# Side-chain substitutions in a nanobody against a STAS domain

A single tyrosine, the only aromatic residue at the site, sits on a helix beside an extended strand in this target, a STAS domain-containing protein from Pseudonocardia. All structures and outcomes here were computed, so experiments might show different effects on binding.

Target sequence: MTNPQGCRLEIEVGERTLVRLSGELDAPDTRSARKLLTAYIRAGTTIVVDLAGVTRVDPSGLAALVDLHELARQQDSRLVVVTGEGGGPAHRALEAAGLTGTVDVRQVLMDG

Starting nanobody: QVQLVESGGGLVQAGDSLRLSCAASGRTSSIHAIAWFRQAPGKEREFVAAIELRLGILYYADSVRGRFTISKDNAKNTVNLRMNSLKSEDTAIYYCAAALSVGPPGVVNPGAYDYWGQGTQVTVSS

Folding the sequences together gives this model.
Amino acid sequence: MTNPQGCRLEIEVGERTLVRLSGELDAPDTRSARKLLTAYIRAGTTIVVDLAGVTRVDPSGLAALVDLHELARQQDSRLVVVTGEGGGPAHRALEAAGLTGTVDVRQVLMDG
Amino acid sequence: QVQLVESGGGLVQAGDSLRLSCAASGRTSSIHAIAWFRQAPGKEREFVAAIELRLGILYYADSVRGRFTISKDNAKNTVNLRMNSLKSEDTAIYYCAAALSVGPPGVVNPGAYDYWGQGTQVTVSS
């Protein structure tokens, strides 16, 4: 039995790497996403994780974002999490866990 | 061994849509990723889009973001590229390629791909 799309990942490759997730981010999909995102964390890179399409983030997803944030800091890389206009489920989960002051969380990706 | 055959190329007008198909045969269960690359005259082969088949992860070059969609048709065992809002700069020979093993940063590198189709021409006129 398979659910082909519990959490869907799309990667846009260009000036910076954008990883767009949608659906539910639970333990099996979290492990896959963590491995993928870790591969893009290198000095001088910016990785944007777009969670606007994520309908639920469980504790494993939150832990993964904290771990990726710390890895990016250690590797002199920039991790930005985008939660979508109006916040949404991912933003509320991050906020409830007290992580919006730790992880660079934005509702929209705005170029300055 | 894996064989790849592209189809669906042609001459279209700017703003049109086109759908390319990559039919895979042989030991297709061993394929980790299928990608589309393109090569315009006088230019190097450029990454367009890919699908990693185990997890369904989709990759797109920034230049085609929002215009192109890659998908897999499991019934026909094809990987399709739907190209919308075509521009003259999309004119190229489009190649389907398959990798038996590739990591995420390598998905954009032609050298990571083990099997290649012959290519299909897409020409976008103004």
């Amino acid at each position: 039995m398979t659910n082909p799309q519990g959490c869907r990942l799309e990667i846009e490759v260009g000036e910076r790497t954008l990883v767009r997730l949608s659906g539910e981010l639970d333990a099996p999909d979290t492990r896959s996403a963590r491995k993928l995102l870790t591969a893009y964390i290198r000095a001088g890179t910016t990785i944007v994780v777009d969670l606007a399409g994520v309908t639920r983030v469980d504790p494993s997803g939150l832990a993964a974002l904290v771990d990726l944030h710390e890895l990016a800091r250690q590797q002199d890389s920039r991790l930005v999490v985008v939660t979508g206009e109006g916040g949404g489920p991912a933003h509320r989960a991050l906020e409830a866990a007290g992580l919006t002051g730790t992880v660079d969380v934005r509702q929209v990706l705005m170029d300055g | 061994q894996v064989q790849l055959v592209e189809s669906g190329g042609g001459l279209v007008q700017a703003g049109d849509s086109l759908r390319l198909s990559c039919a895979a045969s042989g030991r297709t269960s061993s394929i980790h990723a299928i990608a589309w690359f393109r090569q315009a005259p006088g230019k190097e082969r450029e990454f367009v889009a890919a699908i990693e088949l185990r997890l369904g992860i989709l990759y797109y070059a920034d230049s085609v973001r929002g215009r192109f969609t890659i998908s897999k048709d499991n019934a026909k065992n094809t990987v399709n590229l739907r190209m919308n809002s075509l521009k003259s700069e999309d004119t190229a020979i489009y190649y389907c390629a398959a990798a038996l093993s590739v990591g995420p940063p390598g998905v954009v590198n032609p050298g990571a791909y083990d099997y290649w189709g012959q290519g299909t021409q897409v020409t976008v006129s103004s």

Residues are numbered sequentially along each chain, without an antibody numbering scheme. Initially, nanobody residues Leu58, Tyr60 and Asp62 made backbone hydrogen bonds with the target strand at Leu9, Ile11 and Val13, while the CDR3 loop met the helix carrying that tyrosine, Tyr40. Each candidate changed the nanobody and was compared with the template, the best design up to that point.

## Aspartate in place of Pro105

Pro105, in CDR3, rested against Ala39 of the target helix. With aspartate there, the candidate was neither a better nor a poorer predicted binder, and the template stayed. The short side chain only grazed Ala39, Tyr40 and Arg42, forming no salt bridge with the arginine.

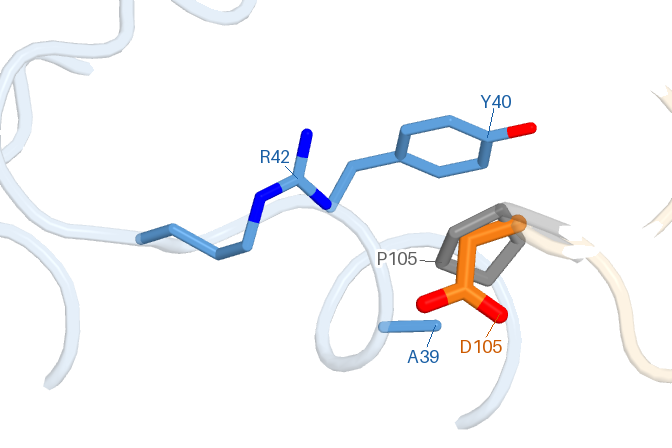
Aspartate in place of Pro105 near target Ala39, Tyr40 and Arg42, with the old side chain gray, the new one orange and target residues blue. Dashes in these pictures mark polar contacts in a single prediction; the discussion ignores those that don't recur across predictions.

## Arginine in place of Pro105

The same proline, with its contact to Ala39, was exchanged for arginine. This gave a better predicted binder, which became the template. Arg105 hydrogen-bonded to the backbone of target Ala39 and lay against Ala39, Tyr40 and Arg42. That broader contact apparently outweighed the nearby positive charge of Arg42.

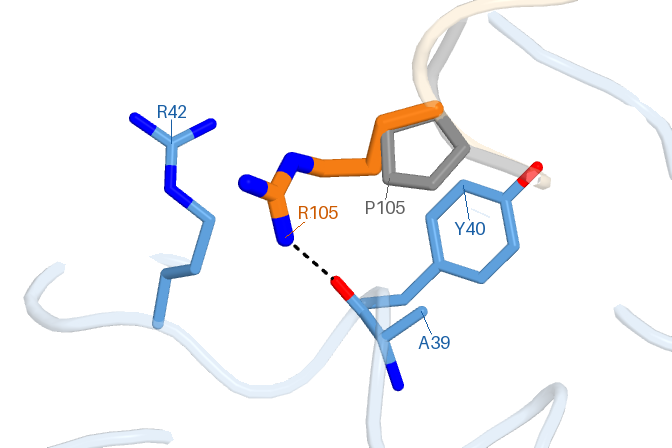
Arginine in place of Pro105, with target Ala39, Tyr40 and Arg42.

## Aspartate in place of Gly103

Gly103, also in CDR3, had no lasting contact with the target. Aspartate left predicted binding essentially unchanged and was not kept. It made no steady contact either, which probably explains the indifference.

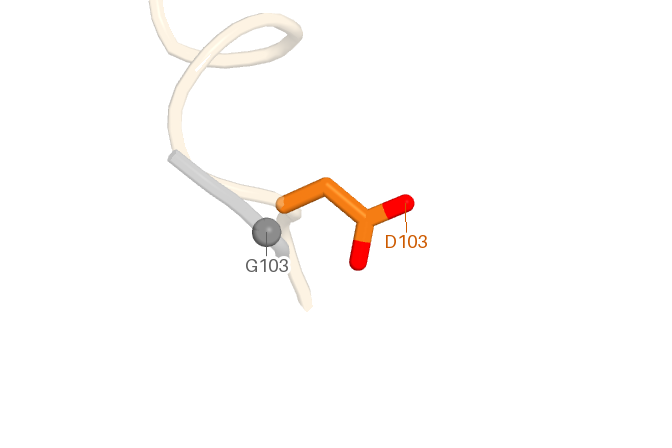
Aspartate in place of Gly103, with no target residue near enough to draw.

## Asparagine in place of Arg105

Asparagine replaced the arginine that spanned target Ala39, Tyr40 and Arg42. The result was a poorer predicted binder. Asn105 kept the hydrogen bond to the Ala39 backbone but lost the packing, suggesting that this bond alone did not account for arginine's advantage.

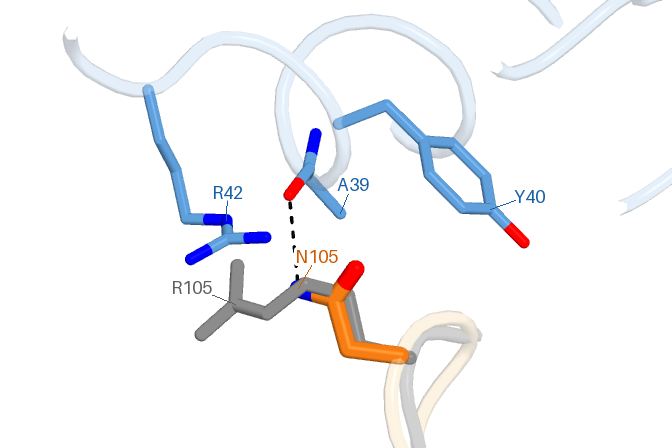
Asparagine in place of Arg105, beside target Ala39, Tyr40 and Arg42.

## Serine in place of Tyr59

Tyr59, in CDR2, leaned on Ile11 of the target strand. Serine made the candidate a far poorer predicted binder. No reliable binding arrangement emerged, so new contacts could not be read, but removing a large ring from a hydrophobic neighbor was a plausible cause.

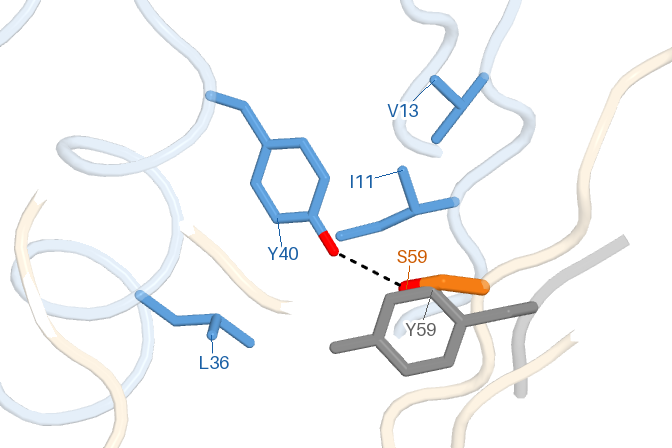
Serine in place of Tyr59, with target Ile11, Val13, Leu36 and Tyr40.

## Glutamine in place of Arg105

Glutamine, one carbon longer than asparagine, was tried where arginine touched target Ala39, Tyr40 and Arg42. It yielded a poorer predicted binder than the template. Gln105 retained the hydrogen bond and reached Tyr40, but no longer packed against Ala39 or Arg42, perhaps for lack of length.

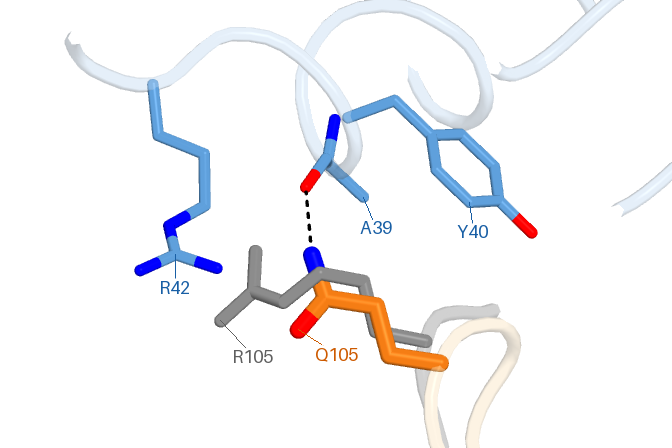
Glutamine in place of Arg105, near target Ala39, Tyr40 and Arg42.

## Phenylalanine in place of Leu58

Leu58, in CDR2, paired its backbone with target Leu9 and Ile11 while its side chain touched Glu10. With phenylalanine, the candidate was a far better predicted binder and took over as template.

Phe58 preserved the backbone bonds and covered Arg8 as well as Glu10. A flat ring can lie across the carbon stems of long charged side chains, which likely suited this face of the strand. Elsewhere, Tyr59 gained contact with target Leu36, while Ile57 lost Ile11 and Pro104 stopped packing against Tyr40.

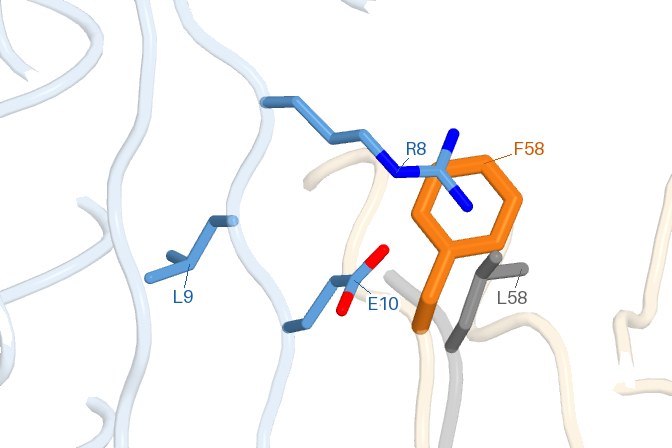
Phenylalanine in place of Leu58, with target Arg8, Leu9 and Glu10.

## Arginine in place of Gly56

Gly56, in CDR2, only brushed target Leu9. Substituting arginine produced a far poorer predicted binder. Arg56 likewise just skimmed Leu9, so the contacts did not explain the loss.

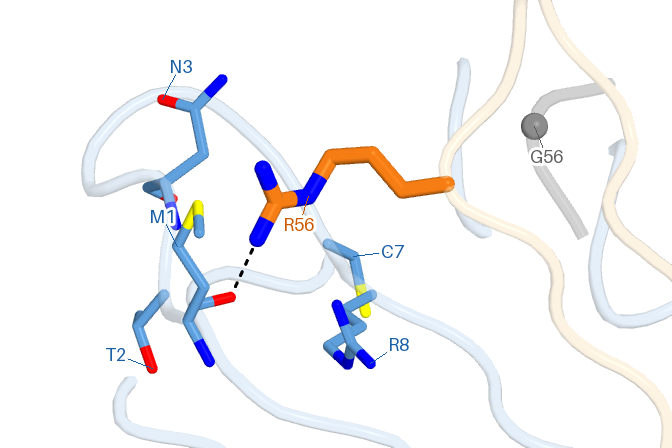
Arginine in place of Gly56, near target Met1, Thr2, Asn3, Cys7 and Arg8.

## Glutamate in place of Leu55, leucine in place of Ile57, methionine in place of Phe58

In CDR2, Leu55 grazed target Ser32 and Lys35, Ile57 touched Leu9 and Leu36, and Phe58 covered Arg8 and Glu10. Changing all three gave a far poorer predicted binder, with no dependable placement on the target. Losing the ring may have mattered, but the substitutions could not be separated.

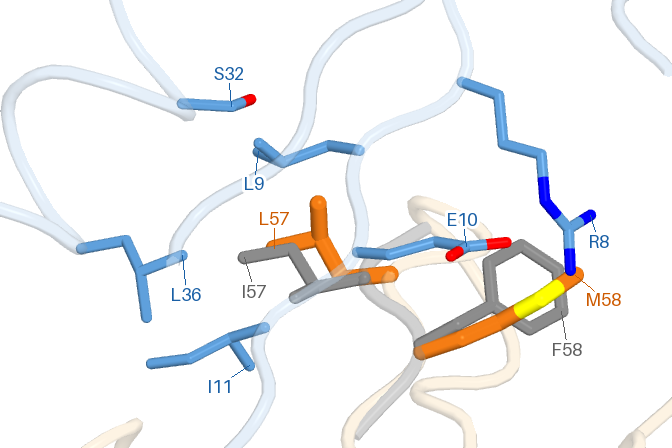
Leucine in place of Ile57 and methionine in place of Phe58, overlaid on the template's pose, with target Arg8, Leu9, Glu10, Ile11, Ser32 and Leu36.

## Arginine in place of Gly56, aspartate in place of Gly103, leucine in place of Pro104

The two glycines had little or no target contact, whereas Pro104 touched Leu36 and Ala39 and hydrogen-bonded through its backbone to Tyr40. The combination was a better predicted binder, and all three substitutions entered the template.

Leu104 kept that bond and lay against target Lys35 and Leu36, while Arg56 and Asp103 still made almost no contact. Leu55, Tyr60 and Asp62 gained packing against target Lys35, Glu10 and Val13, respectively, and Asp62 no longer sat near the like-charged Glu12. Tyr59 lost Leu36, and Arg105 lost its hydrogen bond.

Leucine's hydrophobic reach may have helped, but it was never tested alone. Arg56 had been harmful by itself, so its effect seemed to depend on context.

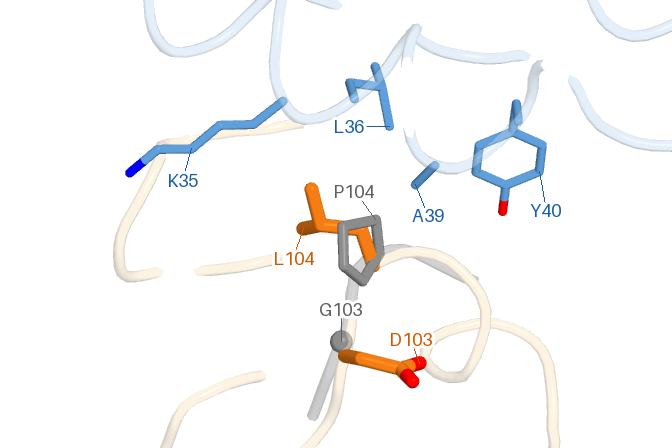
Leucine in place of Pro104 and aspartate in place of Gly103, with target Lys35, Leu36, Ala39 and Tyr40.

## Lysine in place of Tyr59

Lysine took the position where Tyr59 still rested on target Ile11. This candidate was a far poorer predicted binder and had no trustworthy pose. Together with the serine result, this suggested that a long, charged chain could replace the ring no better than a small, polar one.

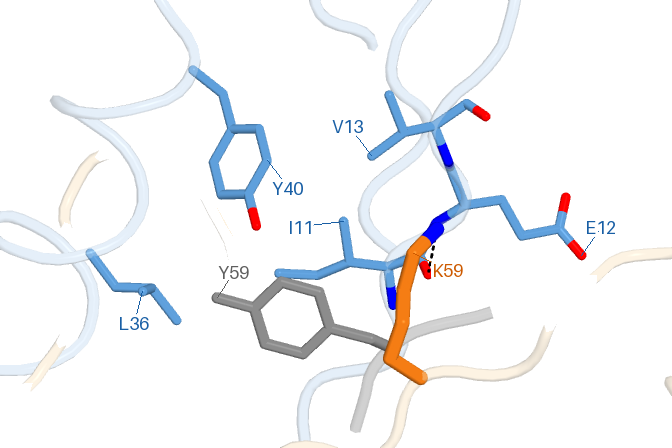
Lysine in place of Tyr59, with target Ile11, Glu12, Val13, Leu36 and Tyr40.

## Phenylalanine in place of Arg105

Arg105, still against target Ala39, Tyr40 and Arg42, was replaced by phenylalanine. A poorer predicted binder resulted. The ring touched Tyr40 and Ala43 but left Ala39 and Arg42. Although Leu55 gained target Ser32, Tyr60 lost Glu10 and Leu104 lost its bond to Tyr40. Bulk apparently could not stand in for arginine's flexible reach.

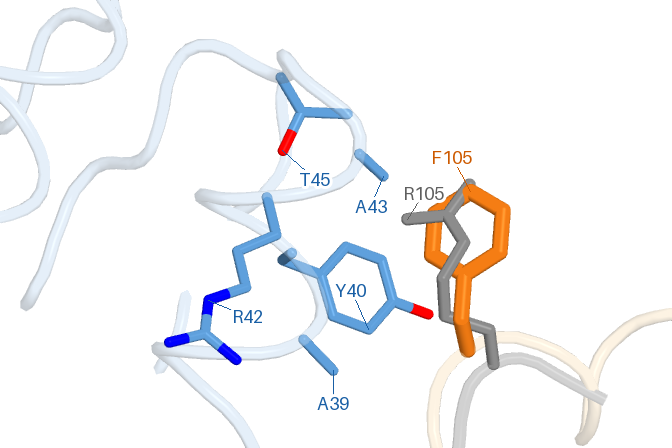
Phenylalanine in place of Arg105, with target Ala39, Tyr40, Arg42, Ala43 and Thr45.

## Isoleucine in place of Val108

Val108, in CDR3, touched target Val13. Isoleucine gave a comparable predicted binder, and the template kept valine. Ile108 met the same residue, so its extra carbon seemed to add little.

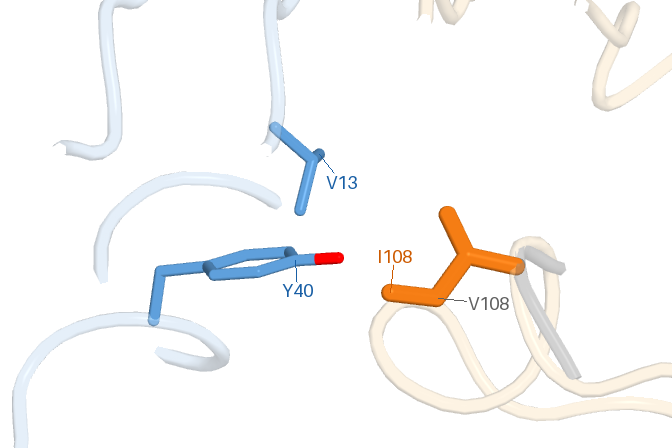
Isoleucine in place of Val108, near target Val13 and Tyr40.

## Histidine in place of Phe58, aspartate in place of Tyr59, threonine in place of Arg105

Phe58 and Tyr59 lay along the target strand at Arg8, Glu10 and Ile11, and Arg105 met the end of the helix. With all three replaced, the candidate was a far poorer predicted binder that could not be placed confidently. This fit the earlier losses at positions 59 and 105 without singling out a cause.

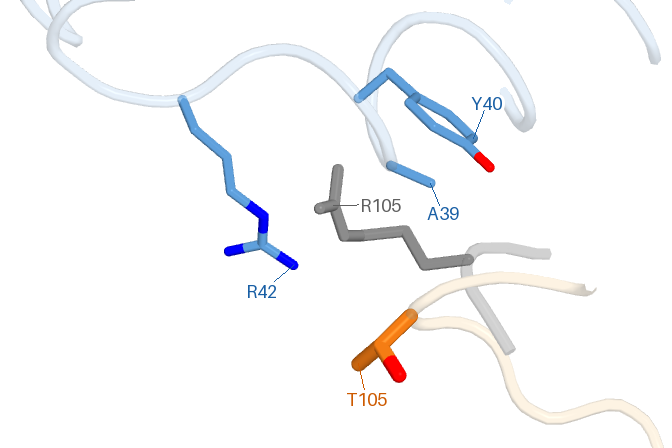
Threonine in place of Arg105, overlaid on the template's pose, with target Ala39, Tyr40 and Arg42.

## Leucine in place of Ile57, tyrosine in place of Leu104, leucine in place of Arg105

Ile57 bridged target Leu9 and Leu36, Leu104 touched Lys35 and Leu36, and Arg105 spanned Ala39, Tyr40 and Arg42. Together, these substitutions made a far poorer predicted binder.

Tyr104 added Ala39, but Leu57 kept only Leu9 and Leu105 only Tyr40. Leu55 lost target Lys35, and Asp62 lost packing against Val13 and Gly14 while again sitting near Glu12. These scattered losses probably outweighed the gain.

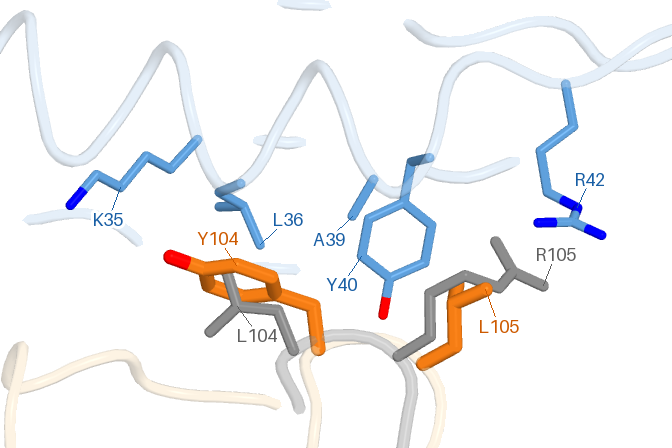
Tyrosine in place of Leu104 and leucine in place of Arg105, with target Lys35, Leu36, Ala39, Tyr40 and Arg42.

## Valine in place of Ile57, arginine in place of Phe58, lysine in place of Arg105

Ile57 contacted target Leu9 and Leu36, Phe58 covered Arg8 and Glu10, and Arg105 rested at the helix end. The triple substitution was a far poorer predicted binder, without a credible pose. Trading the ring for a positive charge beside Arg8 may have contributed, though no change was isolated.

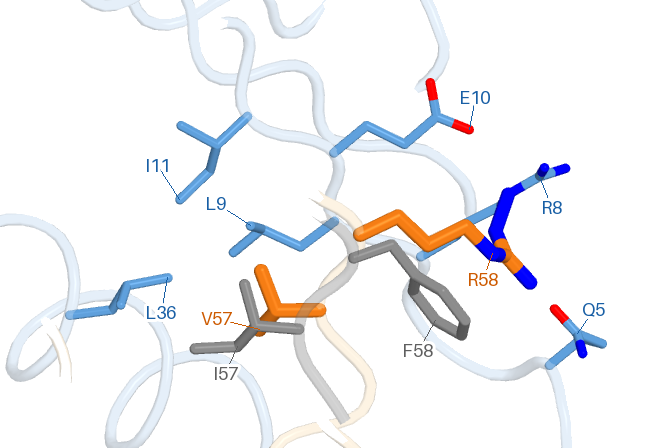
Arginine in place of Phe58 and valine in place of Ile57, with target Gln5, Arg8, Leu9, Glu10, Ile11 and Leu36.

## What this target wants from a binder

The best design carried Arg56, Phe58, Asp103, Leu104 and Arg105. It was a far better predicted binder than the starting nanobody, and its interface was modelled with confidence.

Final nanobody: QVQLVESGGGLVQAGDSLRLSCAASGRTSSIHAIAWFRQAPGKEREFVAAIELRLRIFYYADSVRGRFTISKDNAKNTVNLRMNSLKSEDTAIYYCAAALSVDLRGVVNPGAYDYWGQGTQVTVSS

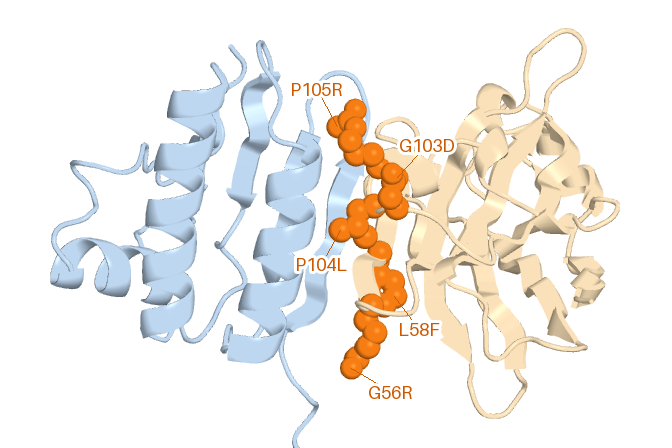
The whole final complex, with the target pale blue, the nanobody pale orange and side chains that differ from the start as orange spheres.

Along the target strand, the predictions favored phenylalanine at nanobody position 58, over Arg8 and Glu10, and tyrosine at 59, against Ile11. The final model also retained backbone pairing through positions 58, 60 and 62, a salt bridge from Arg65 to target Glu12, and Ile57 linking strand and helix.

At the helix, they favored arginine's long side chain at position 105. Leucine at 104 suited target Lys35 and Leu36, though it was supported only in combination. Position 108 accepted valine or isoleucine, and 103 tolerated aspartate.

The predictions argued against small polar or charged residues at 59, amides or phenylalanine at 105, and arginine at 56 without its accompanying substitutions. Every combination that replaced Ile57 or Phe58 also fared much worse, although neither change could be blamed alone.